# A minibinder against thioredoxin

We begin with a 93-residue minibinder that sits across two patches of its target, the small redox protein thioredoxin.

Here is the target: MERFEDLITSNIPVLVDFFAEWCGPCKAMKPILEELKGIKGEKVRIVKVDVDKHKEIAAYYQIQSVPTLMIFKNGKQLWRQSGVMRANDLSTILAQYE

And here is the starting design: SRKMEILNLIKELSEDEKKEFMKWLNLLLEENGIMVFYPAGPDDTFEYILSQLEGSPLMEEILESLKEFKKNPEPFKVEDDDEEDNENGIYIV

Predicted starting complex, target first:
């Protein structure tokens, strides 16, 4: 299994969903990310990170709310937003970094 | 206040109990509104939710449900095994 640092060094956009198991709004992201993966296919890598199991990663990126969505490419953070977002909106944002 | 009564009772819960009650509370909130994000910790999230509900009749339901939950959590348990199948806590979609 790849480490988080390895996953975000990809030359295709990496969408990261920071979540917690007790977070109701976070559950809405599951079908949205599945829909987005269907739209984008191999143009995006989608990764979910449990902030309770990876407090060190959550602290490093200063995750203060969940869900928090971030886009990385080549190890660099390009975009960040808290809250549930629709697959269509995420697809449009990701197109900027493809 | 009602908010403080609830928060004091929540402080008596274990971390596992806080997470279980939060899962139940999410279902109640879905019936009454949509929250698009929470603070990243359960204690801060309880305070956030209760602040959003100030003046709502739901405060009384939450308090009574929490009293019953402390007596017996079993009826309050919610299905949730989708995102718990990997102890690493990092998932590729």
């Amino acid at each position: 299994m790849e480490r988080f640092e390895d996953l975000i060094t990809s030359n295709i956009p990496v969408l990261v969903d920071f979540f917690a198991e007790w977070c109701g709004p976070c559950k809405a992201m599951k079908p949205i990310l599945e829909e987005l993966k269907g739209i984008k296919g191999e143009k995006v890598r989608i990764v979910k990170v449990d902030v309770d199991k990876h407090k060190e990663i959550a602290a490093y990126y200063q995750i203060q709310s969940v869900p928090t969505l971030m886009i990385f490419k080549n190890g660099k953070q390009l975009w960040r937003q808290s809250g549930v977002m629709r697959a269509n909106d995420l697809s449009t944002i990701l197109a900027q970094y493809e | 206040s009602r908010k403080m009564e609830i928060l004091n009772l929540i402080k008596e819960l274990s971390e596992d109990e806080k997470k279980e009650f939060m899962k139940w509370l999410n279902l109640l909130l879905e019936e009454n509104g949509i929250m698009v994000f929470y603070p990243a910790g359960p204690d801060d999230t309880f305070e956030y939710i209760l602040s959003q509900l100030e003046g709502s009749p739901l405060m009384e339901e939450i308090l009574e449900s929490l009293k019953e939950f402390k007596k017996n959590p079993e009826p309050f348990k919610v299905e949730d095994d989708d995102e718990e199948d990997n102890e690493n806590g990092i998932y590729i979609v």

At one patch, two binder helices gather around the target's Trp22, while the loop between them makes backbone hydrogen bonds to the target's Gln64, Val66 and Val84. At the other, the binder's tail pairs with the target strand running from Ile46 to Asp50. All the structures and binding effects we discuss come from computation rather than measurement. Each mutant is built on the running best, initially this starting design.

1. Our first edit is Tyr38Val, in the binder's loop. The tyrosine rests against the target's Trp22, Cys23 and Pro25, and its backbone hydrogen-bonds to that of Val66. With Tyr38Val, this binder is predicted to grip the target worse. No reliable bound arrangement emerges, so we can only infer that a short, branched side chain cannot replace the ring.

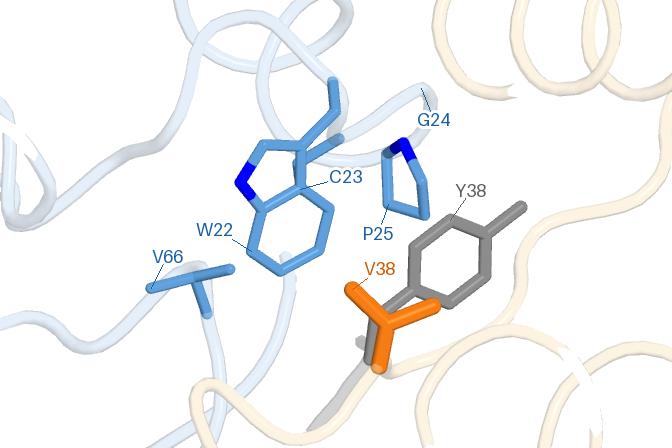
Tyr38Val, with the old side chain in gray, the new one in orange, and target residues including Trp22, Pro25 and Val66 in blue. Only one of the repeated predictions is pictured each time, with dashes for its possible hydrogen bonds; some don't hold up in repeat predictions, and the text doesn't count them.

2. Next, tryptophan replaces that same tyrosine beside the target's Trp22, Cys23 and Pro25. Consider Tyr38Trp, which tends to worsen predicted binding. Again the binder cannot be placed with confidence. Perhaps the double ring is too bulky here, and we keep the starting design.

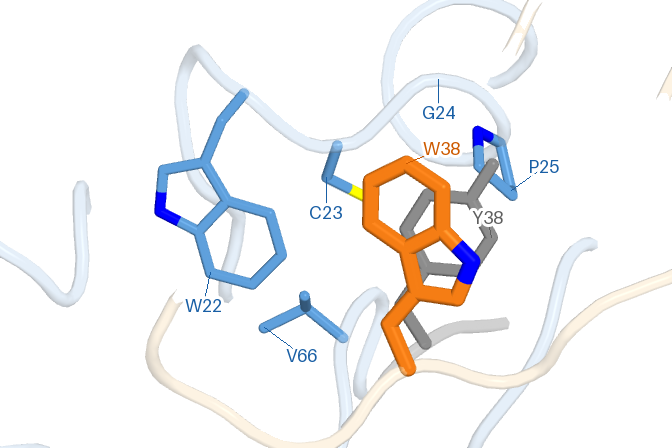
Tyr38Trp beside the target's Trp22, Cys23, Pro25 and Val66.

3. We move to the binder's third helix for Pro42Ile, where the proline leans on the target's Trp22. In the calculations, Pro42Ile renders the binder far more potent at binding the target. Isoleucine touches the same tryptophan, so the gain may come from a larger nonpolar side chain covering the ring better, or from a less constrained backbone. This mutant becomes the running best.

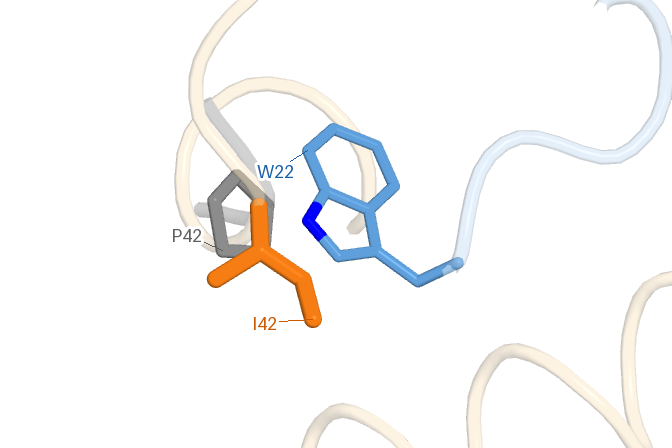
Pro42Ile beside the target's Trp22.

4. Tyr38Phe removes just the hydroxyl from the ring that meets the target's Trp22, Cys23 and Pro25. Once this edit is made, the binder is expected to grip the target more loosely than the running best does. Phenylalanine keeps those partners and the backbone bond to Val66, so the contacts don't explain the loss. The hydroxyl seems to matter, and tyrosine stays.

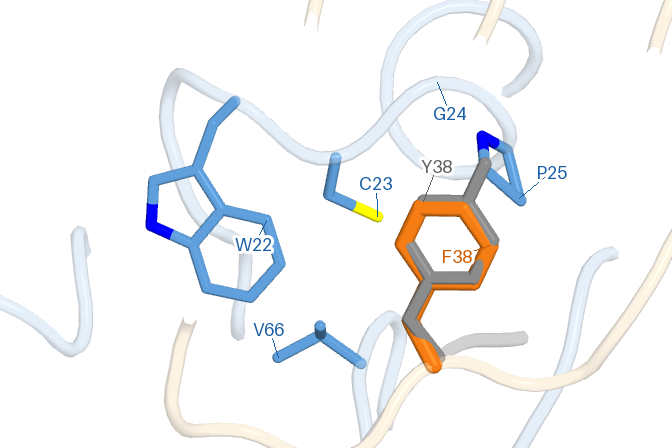
Tyr38Phe with the target's Trp22, Cys23, Pro25 and Val66.

5. Asn86Asp puts a negative charge on a binder loop residue whose backbone hydrogen-bonds to the target's Lys53. The Asn86Asp variant's predicted affinity probably stays level with the running best. The bond persists and no salt bridge appears, which suggests that the backbone does the work here. We keep asparagine.

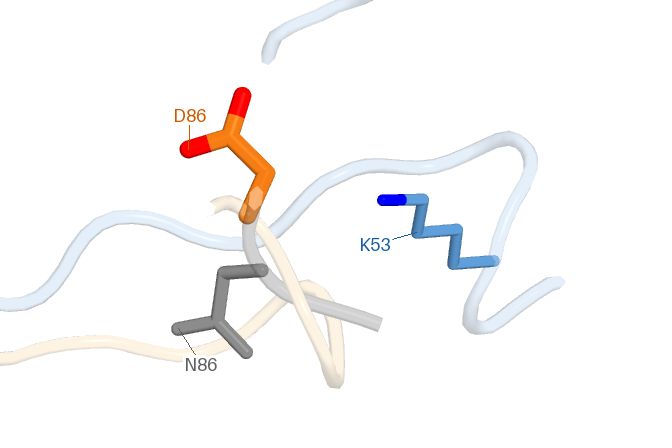
Asn86Asp near the target's Lys53.

6. In the binder's strand, Ile90Leu reshapes a side chain lying against the target's Phe4 and His54. With Ile90Leu, the modelled binder grips the target about the same. Leucine holds both contacts and also reaches the target's Leu7. Either nonpolar shape apparently serves, and the edit is not carried forward.

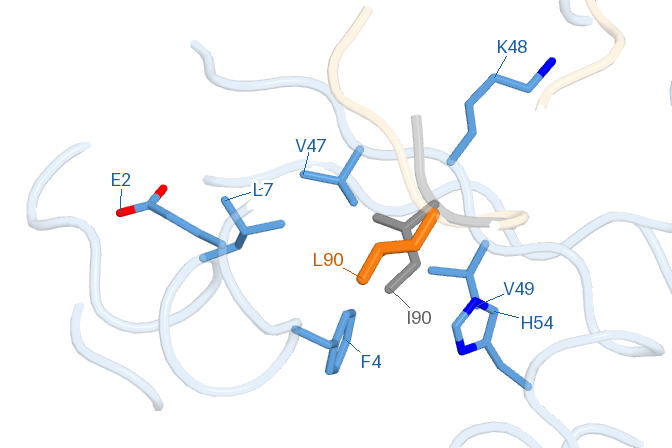
Ile90Leu among target residues including Phe4, Leu7 and His54.

7. The binder's Pro39, now changed to histidine, only grazes the target's Trp22, Gln64, Ser65 and Val66. Consider Pro39His, which tends to improve computed binding. Histidine touches those residues just as lightly, and the binder's Ala40 loses its contact with Ser65, so contacts alone don't account for the gain. Removing proline may let the loop settle more comfortably. The running best now carries Pro39His and Pro42Ile.

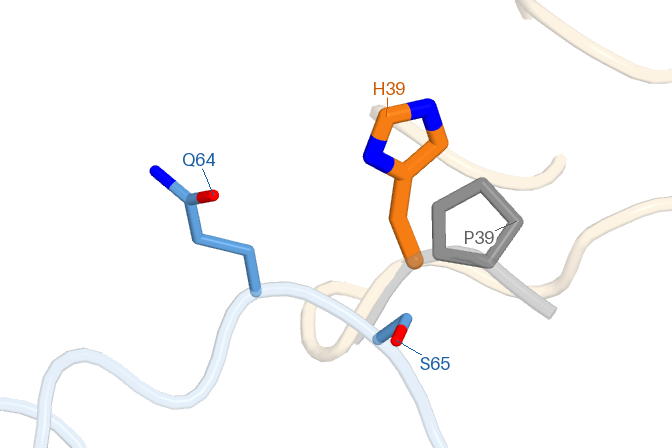
Pro39His beside the target's Gln64 and Ser65.

8. Lys77Ile trades a charged side chain for a nonpolar one at a binder loop position with no lasting target contact. By prediction, Lys77Ile renders the binder neither more nor less potent at binding the target. Isoleucine finds no steady partner either, presumably why little changes, and we set it aside.

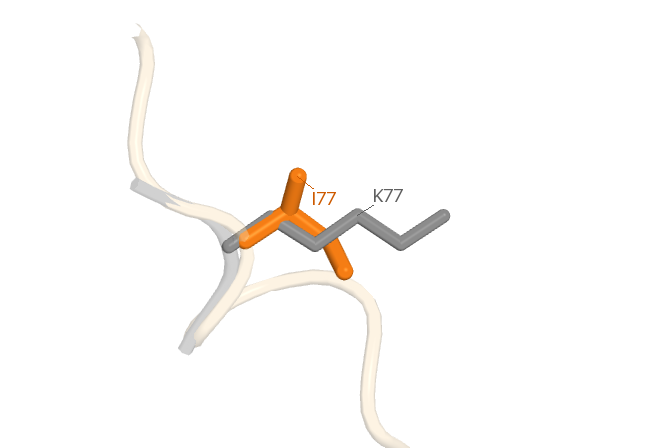
Lys77Ile, with no target residue close enough to draw.

9. Asn72Asp adds a negative charge at another binder loop position without a stable hold on thioredoxin. Once it is made, the binder is expected to grip the target about as tightly as the running best does. Aspartate stays unengaged too. Elsewhere, the binder's Lys23 loses its packing and salt bridge with the target's Glu21, suggesting that this pairing is dispensable. The running best is unchanged.

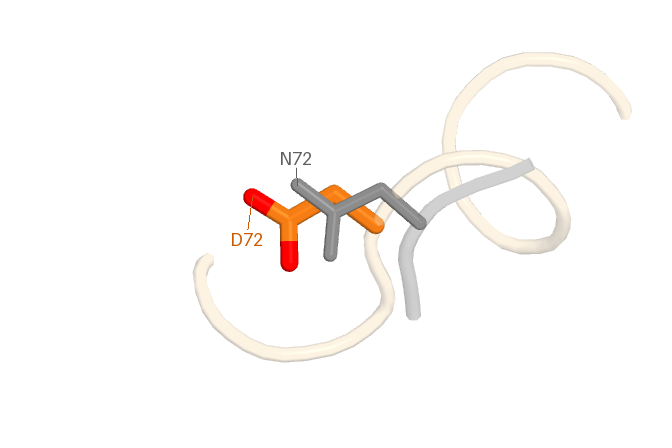
Asn72Asp, with no target residue within drawing range.

10. Now we try Asn26Val, in the binder's second helix. The asparagine hydrogen-bonds to the backbone of the target's Trp22 and sits against Gly24. The Asn26Val variant's computed affinity probably sinks far below the running best. Valine merely brushes those residues, and the binder's Lys23 loses its salt bridge to Glu21. The likelier culprit is the missing hydrogen bond, which valine's side chain cannot make.

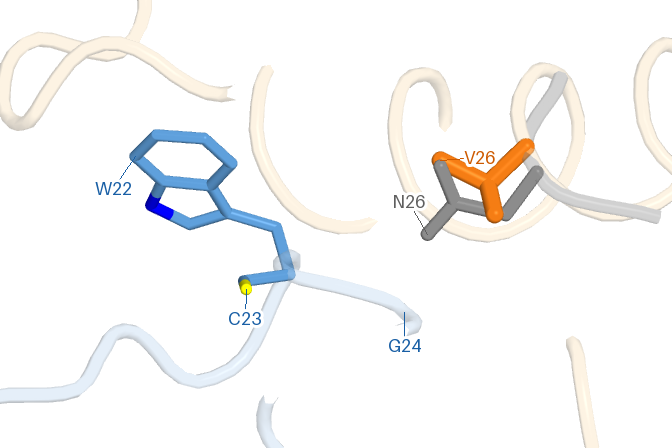
Asn26Val beside the target's Trp22, Cys23 and Gly24.

11. Asn26Arg puts a long, positive side chain where asparagine meets the target's Trp22 backbone and Gly24. With Asn26Arg, this binder is predicted to grip the target far worse. Arginine lies against the target's Gly24 and Lys27, but the bond to Trp22 is gone, as is the salt bridge from the binder's Lys23. Arginine can donate hydrogen bonds, so length and geometry probably matter too. Asparagine stays.

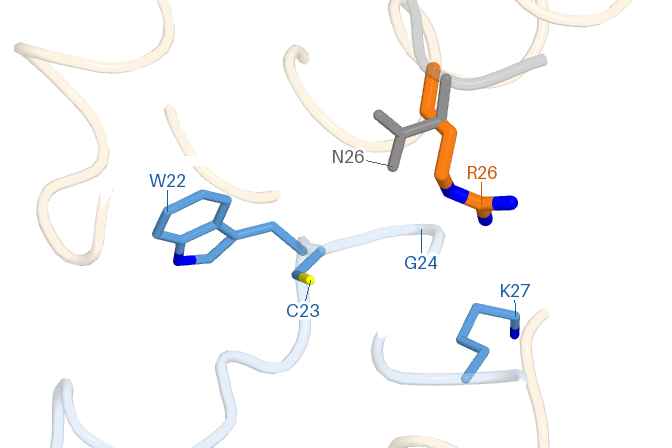
Asn26Arg with the target's Trp22, Gly24 and Lys27.

12. Next we put proline back in place of the binder's Ile42, which touches the target's Trp22, while retaining His39. Consider Ile42Pro, which tends to worsen modelled binding. Proline still meets the tryptophan. The binder's Lys19 gains a salt bridge to the target's Asp52, while its Lys23 lets go of Glu21. Those shifts hint that position 42 affects how the neighbouring helix sits, and we keep isoleucine.

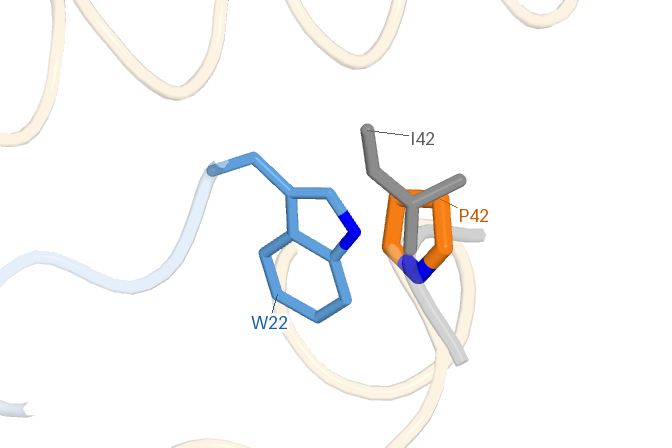
Ile42Pro beside the target's Trp22.

13. Asn26Tyr brings an aromatic ring to the position that bonds to the target's Trp22 backbone and touches Gly24. In the calculations, Asn26Tyr renders the binder far less potent at binding the target. Tyrosine contacts the whole stretch from Trp22 to Pro25, but without that hydrogen bond. The binder's loop also shifts: Phe37 picks up the target's Pro25 and Gly83, Tyr38 loses Pro25, and Ala40 loses Ile63. Extra packing apparently cannot replace a well-placed amide.

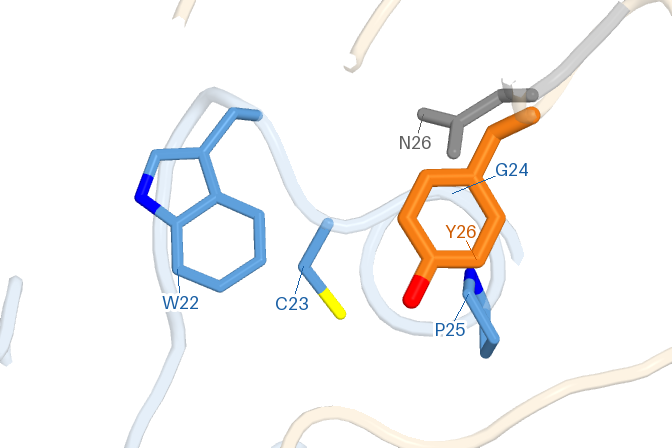
Asn26Tyr with the target's Trp22, Cys23, Gly24 and Pro25.

14. Asp81Glu lengthens an acidic binder loop residue that only skims the target's Lys30. Once this edit is made, the binder is predicted to grip the target about as tightly as the running best does. Glutamate makes no persistent contact, and there was probably little to lose. We leave aspartate in place.

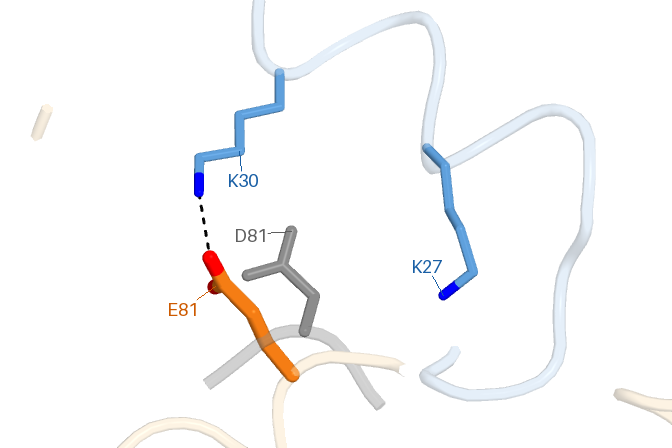
Asp81Glu near the target's Lys27 and Lys30.

15. Asn88Gly removes the side chain from a binder residue that touches the target's Met1 and bonds through its own backbone to His54. The Asn88Gly variant's modelled affinity probably stays level with the running best. The backbone bond survives while the Met1 contact disappears, so that contact seems to contribute little. We do not adopt the edit.

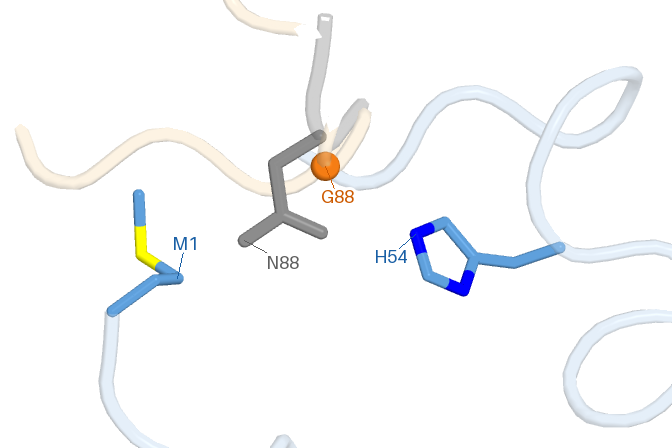
Asn88Gly near the target's Met1 and His54.

16. Lys19Leu takes a positive charge off the binder's second helix. In the running best, this lysine forms a salt bridge with the target's Glu21 and lies against Trp22. With Lys19Leu, this binder is expected to grip the target worse. Leucine touches Glu21 without pairing with its charge and no longer meets Trp22, while the binder's Lys23 stops packing against Glu21. We keep lysine, which plausibly suits the site by offering both a charged tip and a long nonpolar stem.

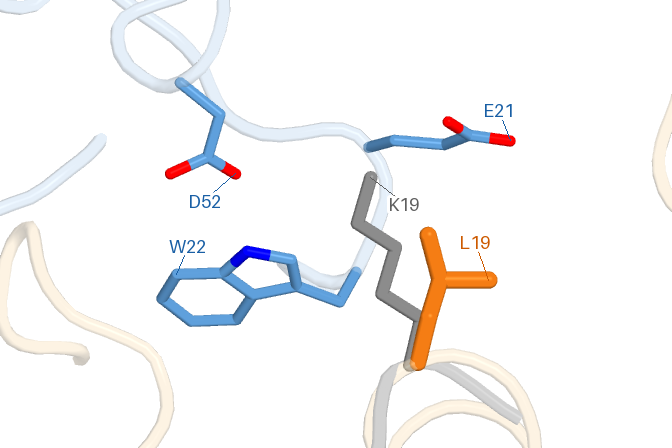
Lys19Leu with the target's Glu21, Trp22 and Asp52.

17. Aspartate now replaces the binder's Asn88, which contacts the target's Met1 and His54. Consider Asn88Asp, which tends to leave predicted binding alone. As with glycine, the Met1 contact goes and the backbone bond to His54 remains, again suggesting that the side chain matters little. The running best stands.

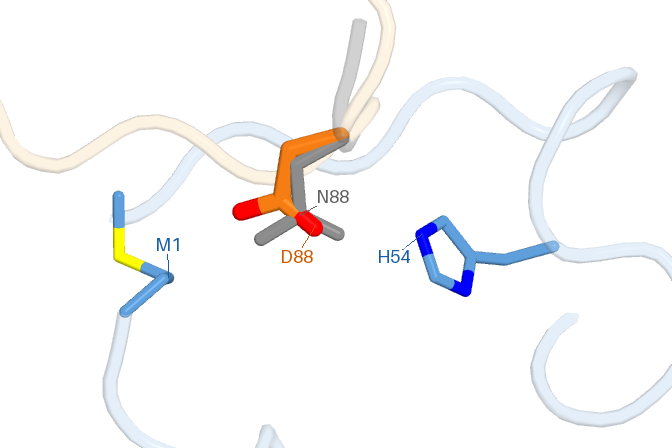
Asn88Asp near the target's Met1 and His54.

So the best design overall carries Pro39His and Pro42Ile. It is predicted to bind far better than the starting design, and its interface is modelled with confidence.

Here is its sequence: SRKMEILNLIKELSEDEKKEFMKWLNLLLEENGIMVFYHAGIDDTFEYILSQLEGSPLMEEILESLKEFKKNPEPFKVEDDDEEDNENGIYIV

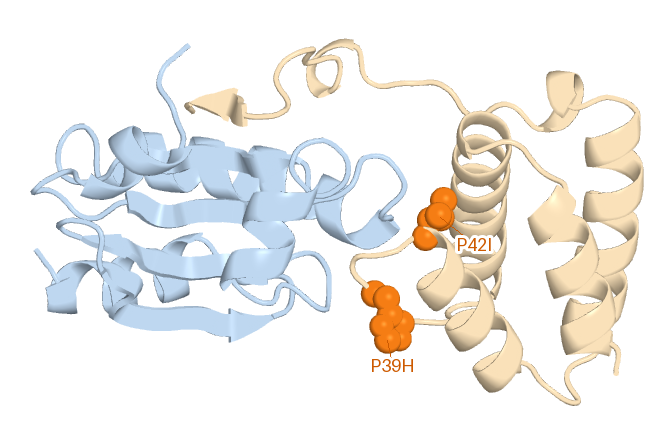
The whole final complex, with thioredoxin in pale blue, the binder in pale orange, and the binder's His39 and Ile42 side chains as orange spheres.

What, then, does thioredoxin want from a binder? The predictions favor a close fit around its Trp22, supplied by the binder's Lys19, Met22, Tyr38, Ile42 and Thr45. They favor isoleucine over proline at binder position 42 and, for less evident reasons, histidine over proline at 39. Position 26 does best with asparagine's compact amide bonding to the target's backbone, position 38 with tyrosine's ring and hydroxyl, and position 19 with a lysine that reaches both Glu21 and Trp22.

Backbone hydrogen bonds appear to carry much of the rest, joining binder positions 38 and 40 to the target's Val66 and Gln64, and positions 89, 91 and 93 to its Asp50, Lys48 and Ile46. Nearby, position 90 accepts either isoleucine or leucine, and 86 and 88 tolerate the edits tried. The predictions offer no gain from the edits in loops away from the interface, and they advise against replacing Tyr38, swapping Lys19 for leucine or, above all, trading the hydrogen bond of Asn26 for nonpolar surface, charge or bulk.